# A helical minibinder against a DUF5615 family PIN-like protein

The target is a DUF5615 family PIN-like protein from Verrucomicrobiota, and the sequence here may be just one domain of it. Its site combines a helical face with neighbouring strands and loops.

Target sequence: MNLIIDENLPPRWCDYLAPLGITASHWRDVGKSGDADDTIFDYACEHEAVIVTQDLDFTRILALRGTRLPSVIQLRVSAPVPELVGPFLLQILENHRTQLMAGCLISLEPNRHRLRLLPLH

Starting binder, 70 residues: NAELRREFRELSQIAASLVNAKVEREGTGRAERAKAKFDRDMEELRREFERTGDPAALKRILRIFGNFLQ

Here is the predicted structure of the unmutated complex.
Amino acid sequence: MNLIIDENLPPRWCDYLAPLGITASHWRDVGKSGDADDTIFDYACEHEAVIVTQDLDFTRILALRGTRLPSVIQLRVSAPVPELVGPFLLQILENHRTQLMAGCLISLEPNRHRLRLLPLH
Amino acid sequence: NAELRREFRELSQIAASLVNAKVEREGTGRAERAKAKFDRDMEELRREFERTGDPAALKRILRIFGNFLQ
């Protein structure tokens, strides 16, 4: 399972995840700064990667395209940094590995986390 | 300060939500005992944080959460 860390999230997420055996690429390292969310989405589809983001635009893209992949994890928290929410992301990856491989949208919020199977249609 | 208190509440809520989901999924006595310890440790931390305002409390949330997972 490979992760794509959205441009607006800290690149040090990759440094946090690599020692734990989780392959992650930050968008600046594989694409261009300012690329549209659709470009990131297409890349994740092609490489069978899971998108990690705090942006709600990927929900819209998933709904409009009606695809089963890629899976998306939304960190809808005030400080989406590894030092504060790293262990929570790891728990999500462990608990939902099967669904993330098959296609799902997971939203992490302060009072809940929700999982929706793809496609969103 | 107000931002630190907001962050403490947010992280505590996230941790509790994930703990509750794991207990519900496993449904074991061991999981419920681990949750009881988590709840006690978090309540103690919350009271200490309200008294002291110590920023180290954020890291302690993560430690208490990590202990639950073991």

All structures and outcomes here are computed rather than measured, with changes in binding reflecting how each variant's predicted interface is rated.

At the start, binder helix 1 sets E10 against target loop residue S78 and lays I14, A15 and L18 around target F88. Helix 3 runs L58, L62, F65 and L69 along target L84, P87, F88 and Q91. Throughout, residues numbered above 70 are the target's and the rest are the binder's. Each trial makes two replacements in the parent, the best design so far.

## The helical face around target F88

Trial 1 makes I14L and A21Y, and computed binding goes up. L14 keeps the isoleucine's contacts with target V77, F88, L108 and P110, including the backbone hydrogen bond to P110. Where A21 only grazed target H113, Y21 lies against N95, H96 and H113, and binder K22 gains a hydrogen bond to N95. The ring's longer reach is the likelier explanation, though neither replacement is tested alone. Both are carried forward.

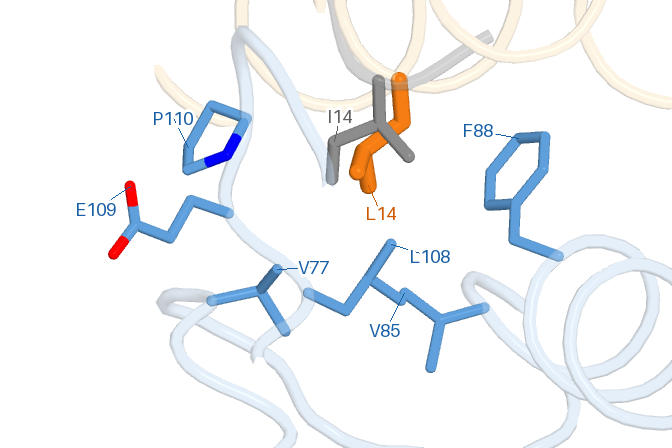
I14L among target V77, F88, L108 and P110, with the old side chain gray, the new one orange and target residues blue. Each close-up shows one of several predicted models, with close polar atoms joined by dashes; the text goes by what most predictions agree on, which may be fewer bonds.

With E7Q and F65Y in trial 2, computed binding holds about level, so the parent stays. Position 7 only skims the target with either side chain. Y65 keeps the phenylalanine's packing against target P87 and F88 but loses Q91. Elsewhere, E10 gains packing on S78 and K22 loses its bond to N95. The added hydroxyl seems tolerable in this setting.

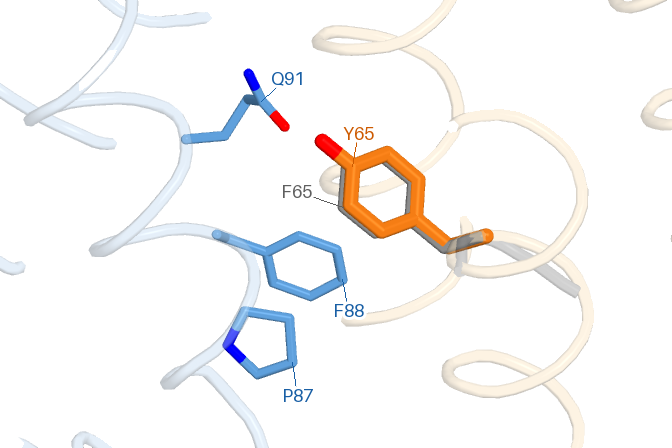
F65Y beside target P87, F88 and Q91.

Trial 3 tries A15F and K22T, and computed binding goes down sharply. In the parent, A15 sits against target F88 while K22 hydrogen bonds to Q91 and N95. The variant cannot be placed reliably, so its contacts are unknown. Plausibly a phenyl ring will not fit where a methyl group did, though the shorter threonine may also contribute.

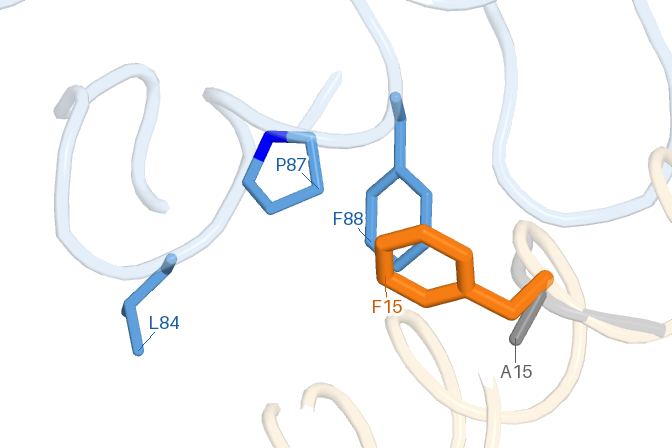
A15F laid onto the parent's pose, near target L84, P87 and F88.

R6S and L69E, in trial 4, send computed binding far down. Position 6 gives up a marginal contact with target S78. E69 still touches Q91, as the leucine did, and adds a hydrogen bond to it, while the K22 bond to N95 disappears. The contacts do not explain so large a loss. Partly burying a carboxylate may cost more than its hydrogen bond repays.

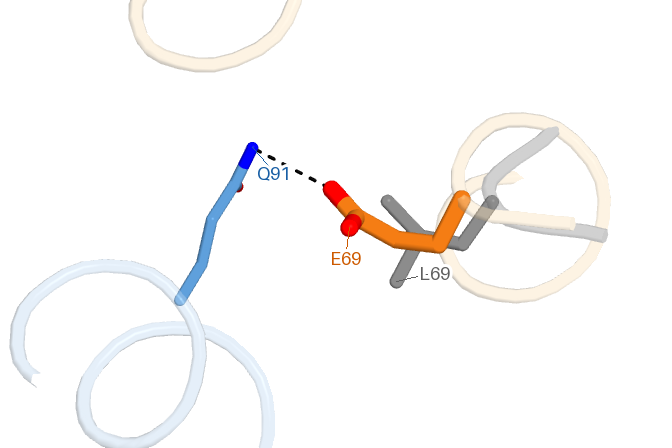
L69E next to target Q91.

Trial 5 introduces E7R and L62R, and computed binding goes down steeply. Position 7 remains peripheral. L62 had covered target L84, P87 and F88, whereas R62 leaves F88 and reaches E83, hydrogen bonding to its backbone. A charged side chain is probably a poor match for this nonpolar patch, even when its tip finds a partner.

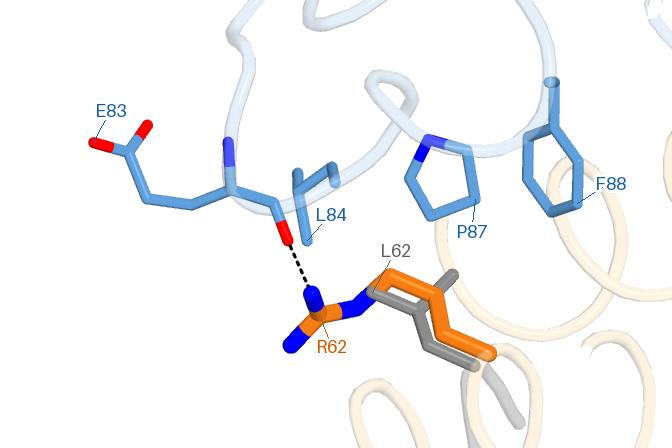
L62R with target E83, L84, P87 and F88.

Trial 6 pairs L18F with K59L, and computed binding goes up. The parent's L18 rests only on target F88, but F18 also reaches Q91, I92, L108 and H113, bridging the target's helix and strands. L59 just brushes E83, where the lysine had no stable contact. The broad ring looks like the main contributor, although the pair is not separated. The K22 bond to N95 is lost here too, so it appears dispensable. This variant becomes the parent.

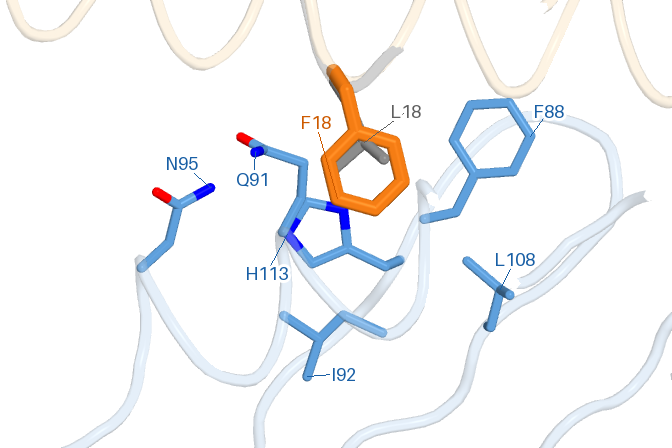
L18F among target F88, Q91, I92, L108 and H113.

After Y21D and F65Y in trial 7, computed binding goes down. D21 retains target H113 but no longer reaches N95 or H96. Y65 keeps F88 and hydrogen bonds to Q91 while losing P87, and its neighbours L62 and L69 lose L84 and Q91 respectively. Since F65Y was tolerated in trial 2, suspicion falls mainly on removing the ring at 21, although the parent has changed since then.

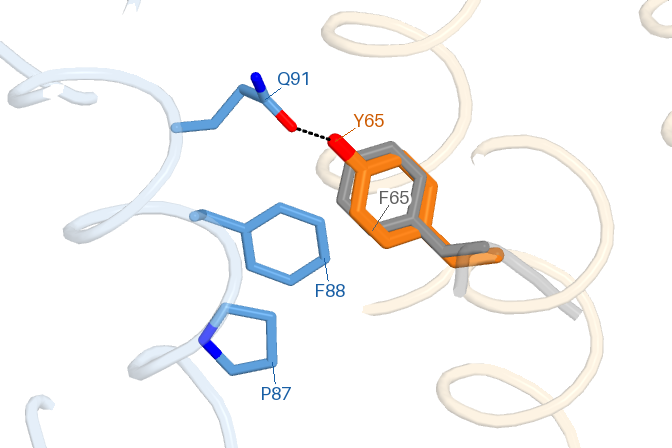
F65Y and the nearby target residues P87, F88 and Q91.

## Helix 1 along the target's loops and strands

Trial 8 makes E10R and S17F, and computed binding goes a long way down. E10 had hydrogen bonded to both the backbone and side chain of target S78 and rested on P110, while S17 lightly touched N111 and R112. No dependable pose emerges for the variant. Arginine cannot accept hydrogen bonds as a carboxylate does, and phenylalanine may crowd its surroundings, so either could be responsible.

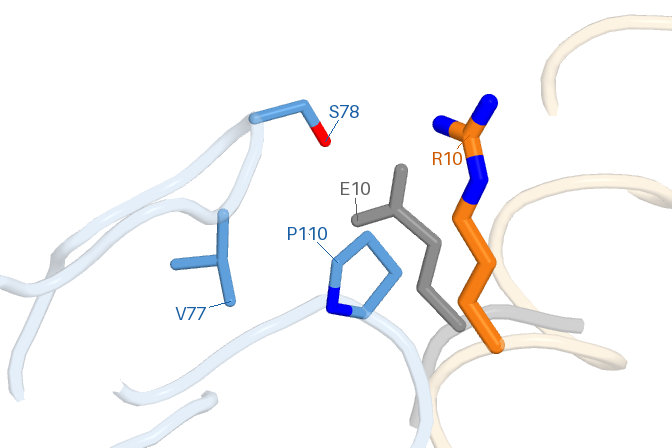
E10R near target V77, S78 and P110.

In trial 9, E10N and F65Y take computed binding down. N10 still touches target P110 but makes neither bond to S78. Nearby, L14 loses its packing and backbone bond with P110, and L11 comes off L84. Y65 keeps all the phenylalanine's partners, which points toward position 10, where a shorter, neutral side chain may fail to hold helix 1 against the loops.

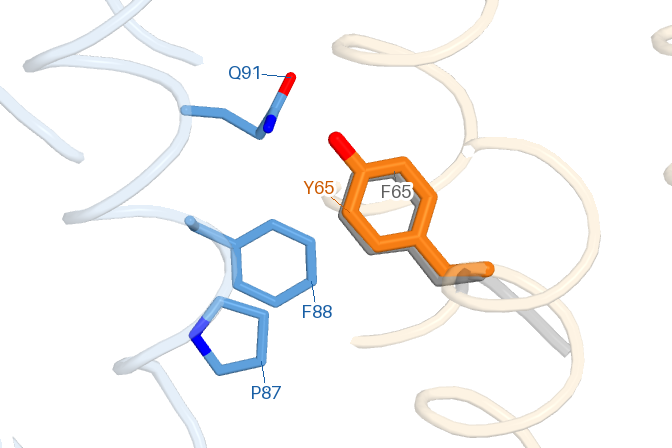
F65Y shown with target P87, F88 and Q91.

Trial 10 combines A15F with F18W, and computed binding goes down heavily. Both parent residues lie on target F88, with F18 also extending to L108 and H113, but the variant's placement is too uncertain to read. Both designs carrying A15F have now behaved this way, which suggests that position 15 has little spare room. The tryptophan's share cannot be judged here.

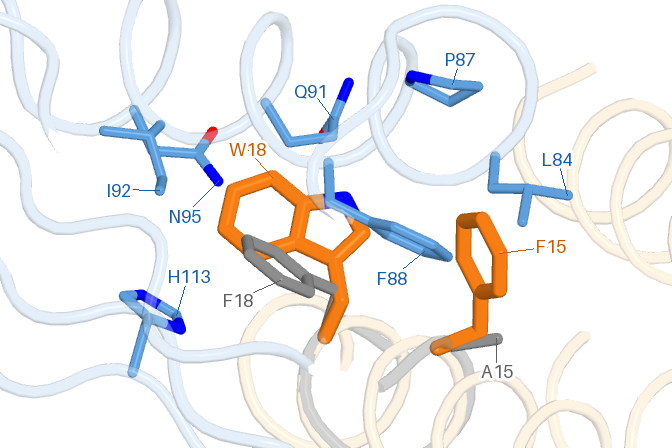
F18W and A15F laid onto the parent's pose, near target L84, F88, I92 and H113.

With L14F and S17Y in trial 11, computed binding goes down by a wide margin. F14 adds target V77, L84 and V85 to the leucine's packing partners but loses the backbone bond to P110. Y17 goes well beyond the serine's light touch, contacting F88, N111 and R112 and hydrogen bonding to H113. However, the binder shifts: E10 loses P110 and the S78 backbone, and A15 leaves F88. The larger rings seem to win their contacts by displacing the helix.

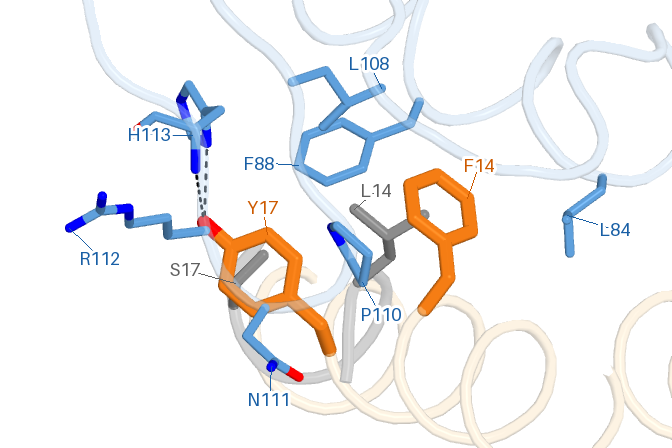
L14F and S17Y amid target L84, F88, P110, N111, R112 and H113.

Trial 12 brings in R6H and S12W, and computed binding goes up. H6 grazes target S78 just as the arginine did, and position 12 has no persistent contact before or after, so direct contacts do not explain the gain. Elsewhere, Q13 picks up target P110, L14 picks up V77 and S17 settles against N111, perhaps reflecting a subtle reseating of helix 1. Both replacements pass into the parent.

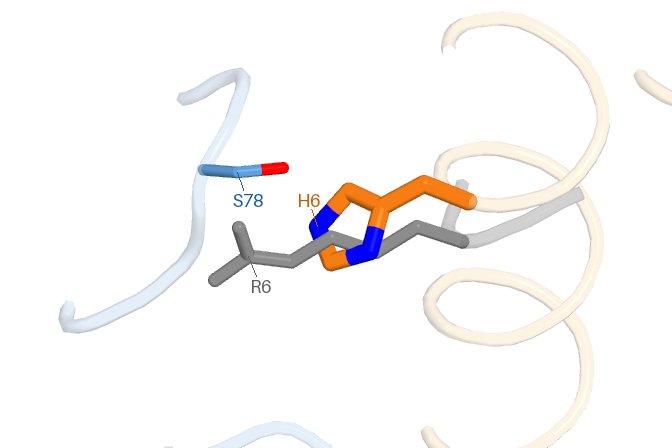
R6H beside target S78.

## The hydrophobic core and its rim

Y21S and L62N in trial 13 drive computed binding far down. S21 holds none of the tyrosine's contacts with target N95, H96 and H113. N62 keeps P87 and hydrogen bonds to the backbone of E83 and L84, but gives up the leucine's packing on L84 and F88. Each helix thus loses a packing surface, and the new polar bonds apparently do not compensate.

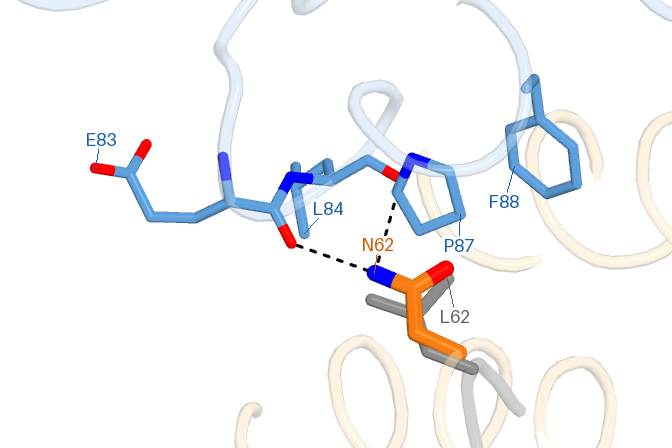
L62N against target E83, L84, P87 and F88.

Trial 14 tests S17N and F18V, and computed binding goes down sharply. Of the phenylalanine's partners, V18 retains only target Q91. N17 trades the serine's contact with N111 for a hydrogen bond to the P110 backbone, while L14 loses its own bond to that residue. Valine is probably too short to span helix and strand, and the asparagine may compete with the binder's backbone for P110.

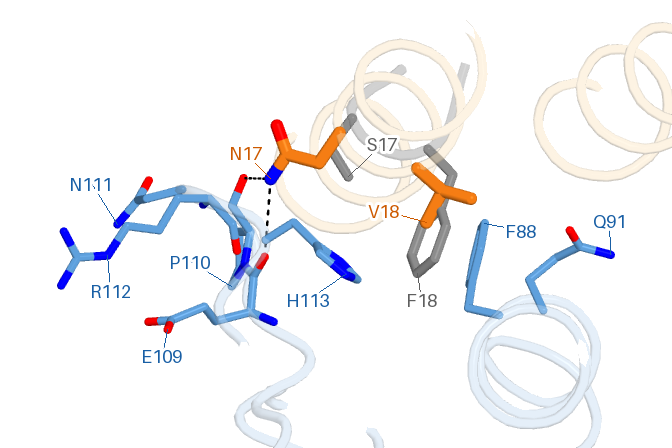
F18V and S17N with target F88, Q91, P110, N111 and H113.

In trial 15, H6R accompanies L62N, and computed binding goes down. The restored arginine skims target S78 as the histidine did, and N62 again exchanges packing on L84 and F88 for backbone hydrogen bonds. This supports a preference for a nonpolar residue at 62. The loss is smaller than in trial 13, consistent with Y21S having added to the damage there.

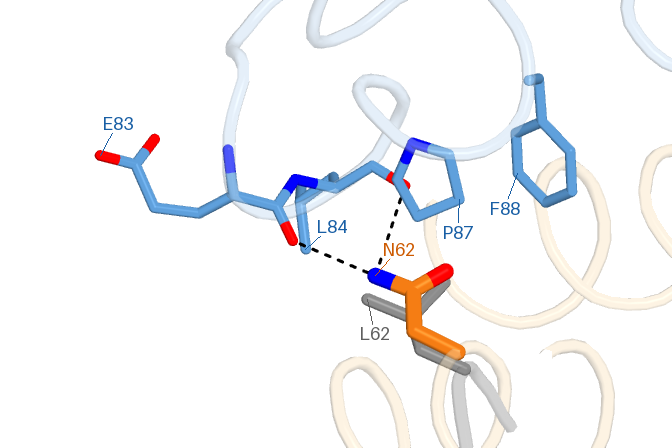
L62N and the surrounding target residues E83, L84, P87 and F88.

Trial 16 makes L62I and F65L, and computed binding goes down steeply. I62 holds target L84 and F88 but loses P87. L65 keeps only F88, losing P87 and Q91, and on helix 1 F18 slips off I92. Neither replaced residue now covers the proline. Hydrophobicity alone seems insufficient here, with branching and reach also mattering.

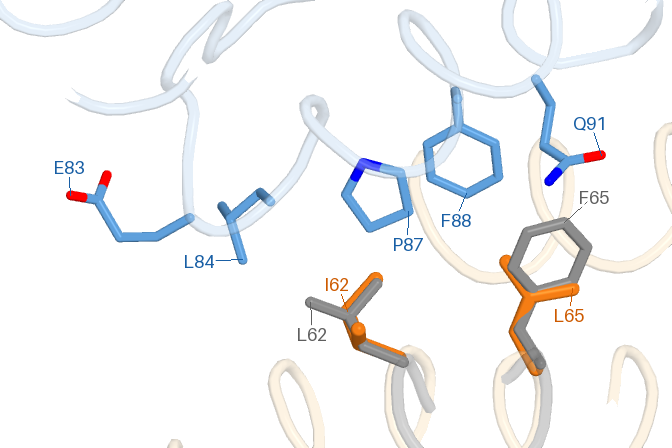
L62I and F65L alongside target L84, P87, F88 and Q91.

When trial 17 joins L14F to F18W, computed binding goes down. F14 preserves the leucine's contacts, including the backbone bond, and adds target E109. W18 gains N95 but loses L108, and K22 bonds to Q91 and N95. The contacts give no clear cause, though two enlarged side chains may fit less comfortably around F88. Each replacement fared worse with its earlier partner, hinting that A15F and S17Y contributed to those larger losses.

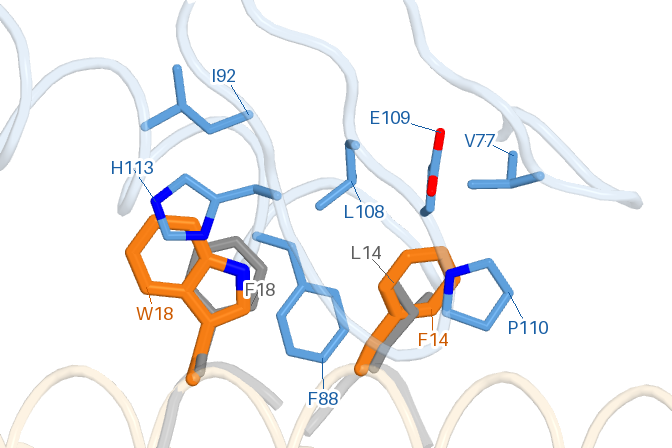
L14F and F18W among target V77, F88, I92, L108, P110 and H113.

L11I and L58K in trial 18 leave computed binding essentially unchanged, and the parent is kept. I11 contacts target L84 and F88 as the leucine did, and K58 still rests on L84. Lysine can probably offer its aliphatic stem while leaving its charge in solvent.

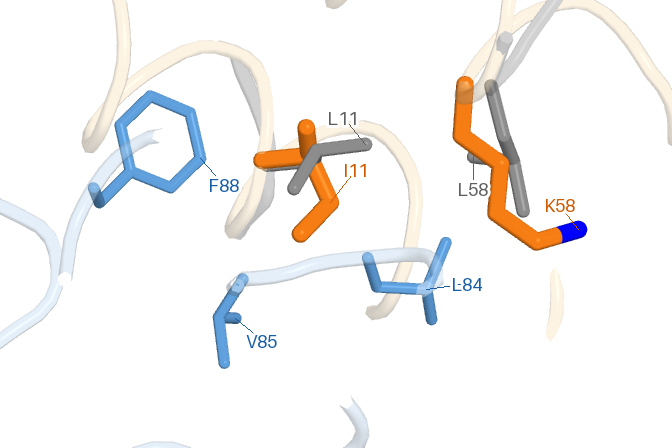
L11I and L58K near target L84, V85 and F88.

## The whole interface

The best design is the one from trial 12, carrying R6H, S12W, I14L, L18F, A21Y and K59L. Its computed binding is far above that of the start, and its interface is predicted with confidence.

Final sequence: NAELRHEFRELWQLAASFVNYKVEREGTGRAERAKAKFDRDMEELRREFERTGDPAALLRILRIFGNFLQ

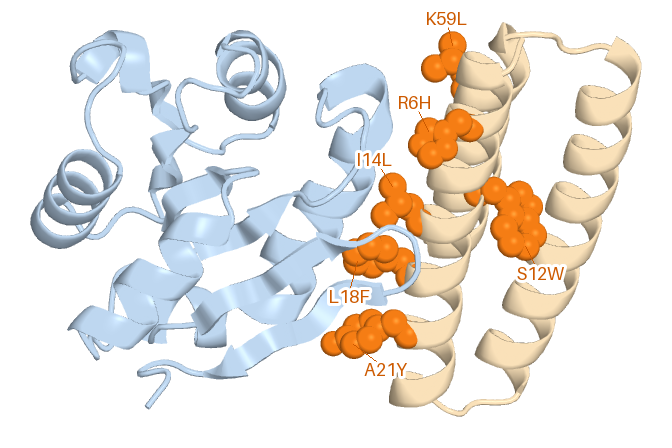
The final complex, with the target pale blue, the binder pale orange and side chains that differ from the start as orange spheres.

The predictions favor a closely fitted nonpolar surface around target F88. On binder helix 1, that means leucine at 14, a small residue such as alanine at 15, and phenylalanine at 18 reaching toward target I92, L108 and H113. Flanking this core, they favor glutamate at 10 to hydrogen bond with target S78, an intact backbone bond from 14 to P110, and tyrosine at 21 to cover N95, H96 and H113. On helix 3, they favor leucine at 62 and an aromatic ring at 65, most consistently phenylalanine, over target P87 and F88.

Binder positions 11 and 58 appear more forgiving, and H6 with W12 improves computed binding for reasons the contacts leave unclear. Because the replacements came in pairs, preferences at single positions remain inferences. With that limit, the predictions argue against bulky rings at 14, 15 or 17, tryptophan at 18, short side chains at 18 or 21, polar or charged residues at 62, and possibly glutamate at 69. Above all, they disfavor gaining a hydrogen bond at the expense of packing on the target's nonpolar face.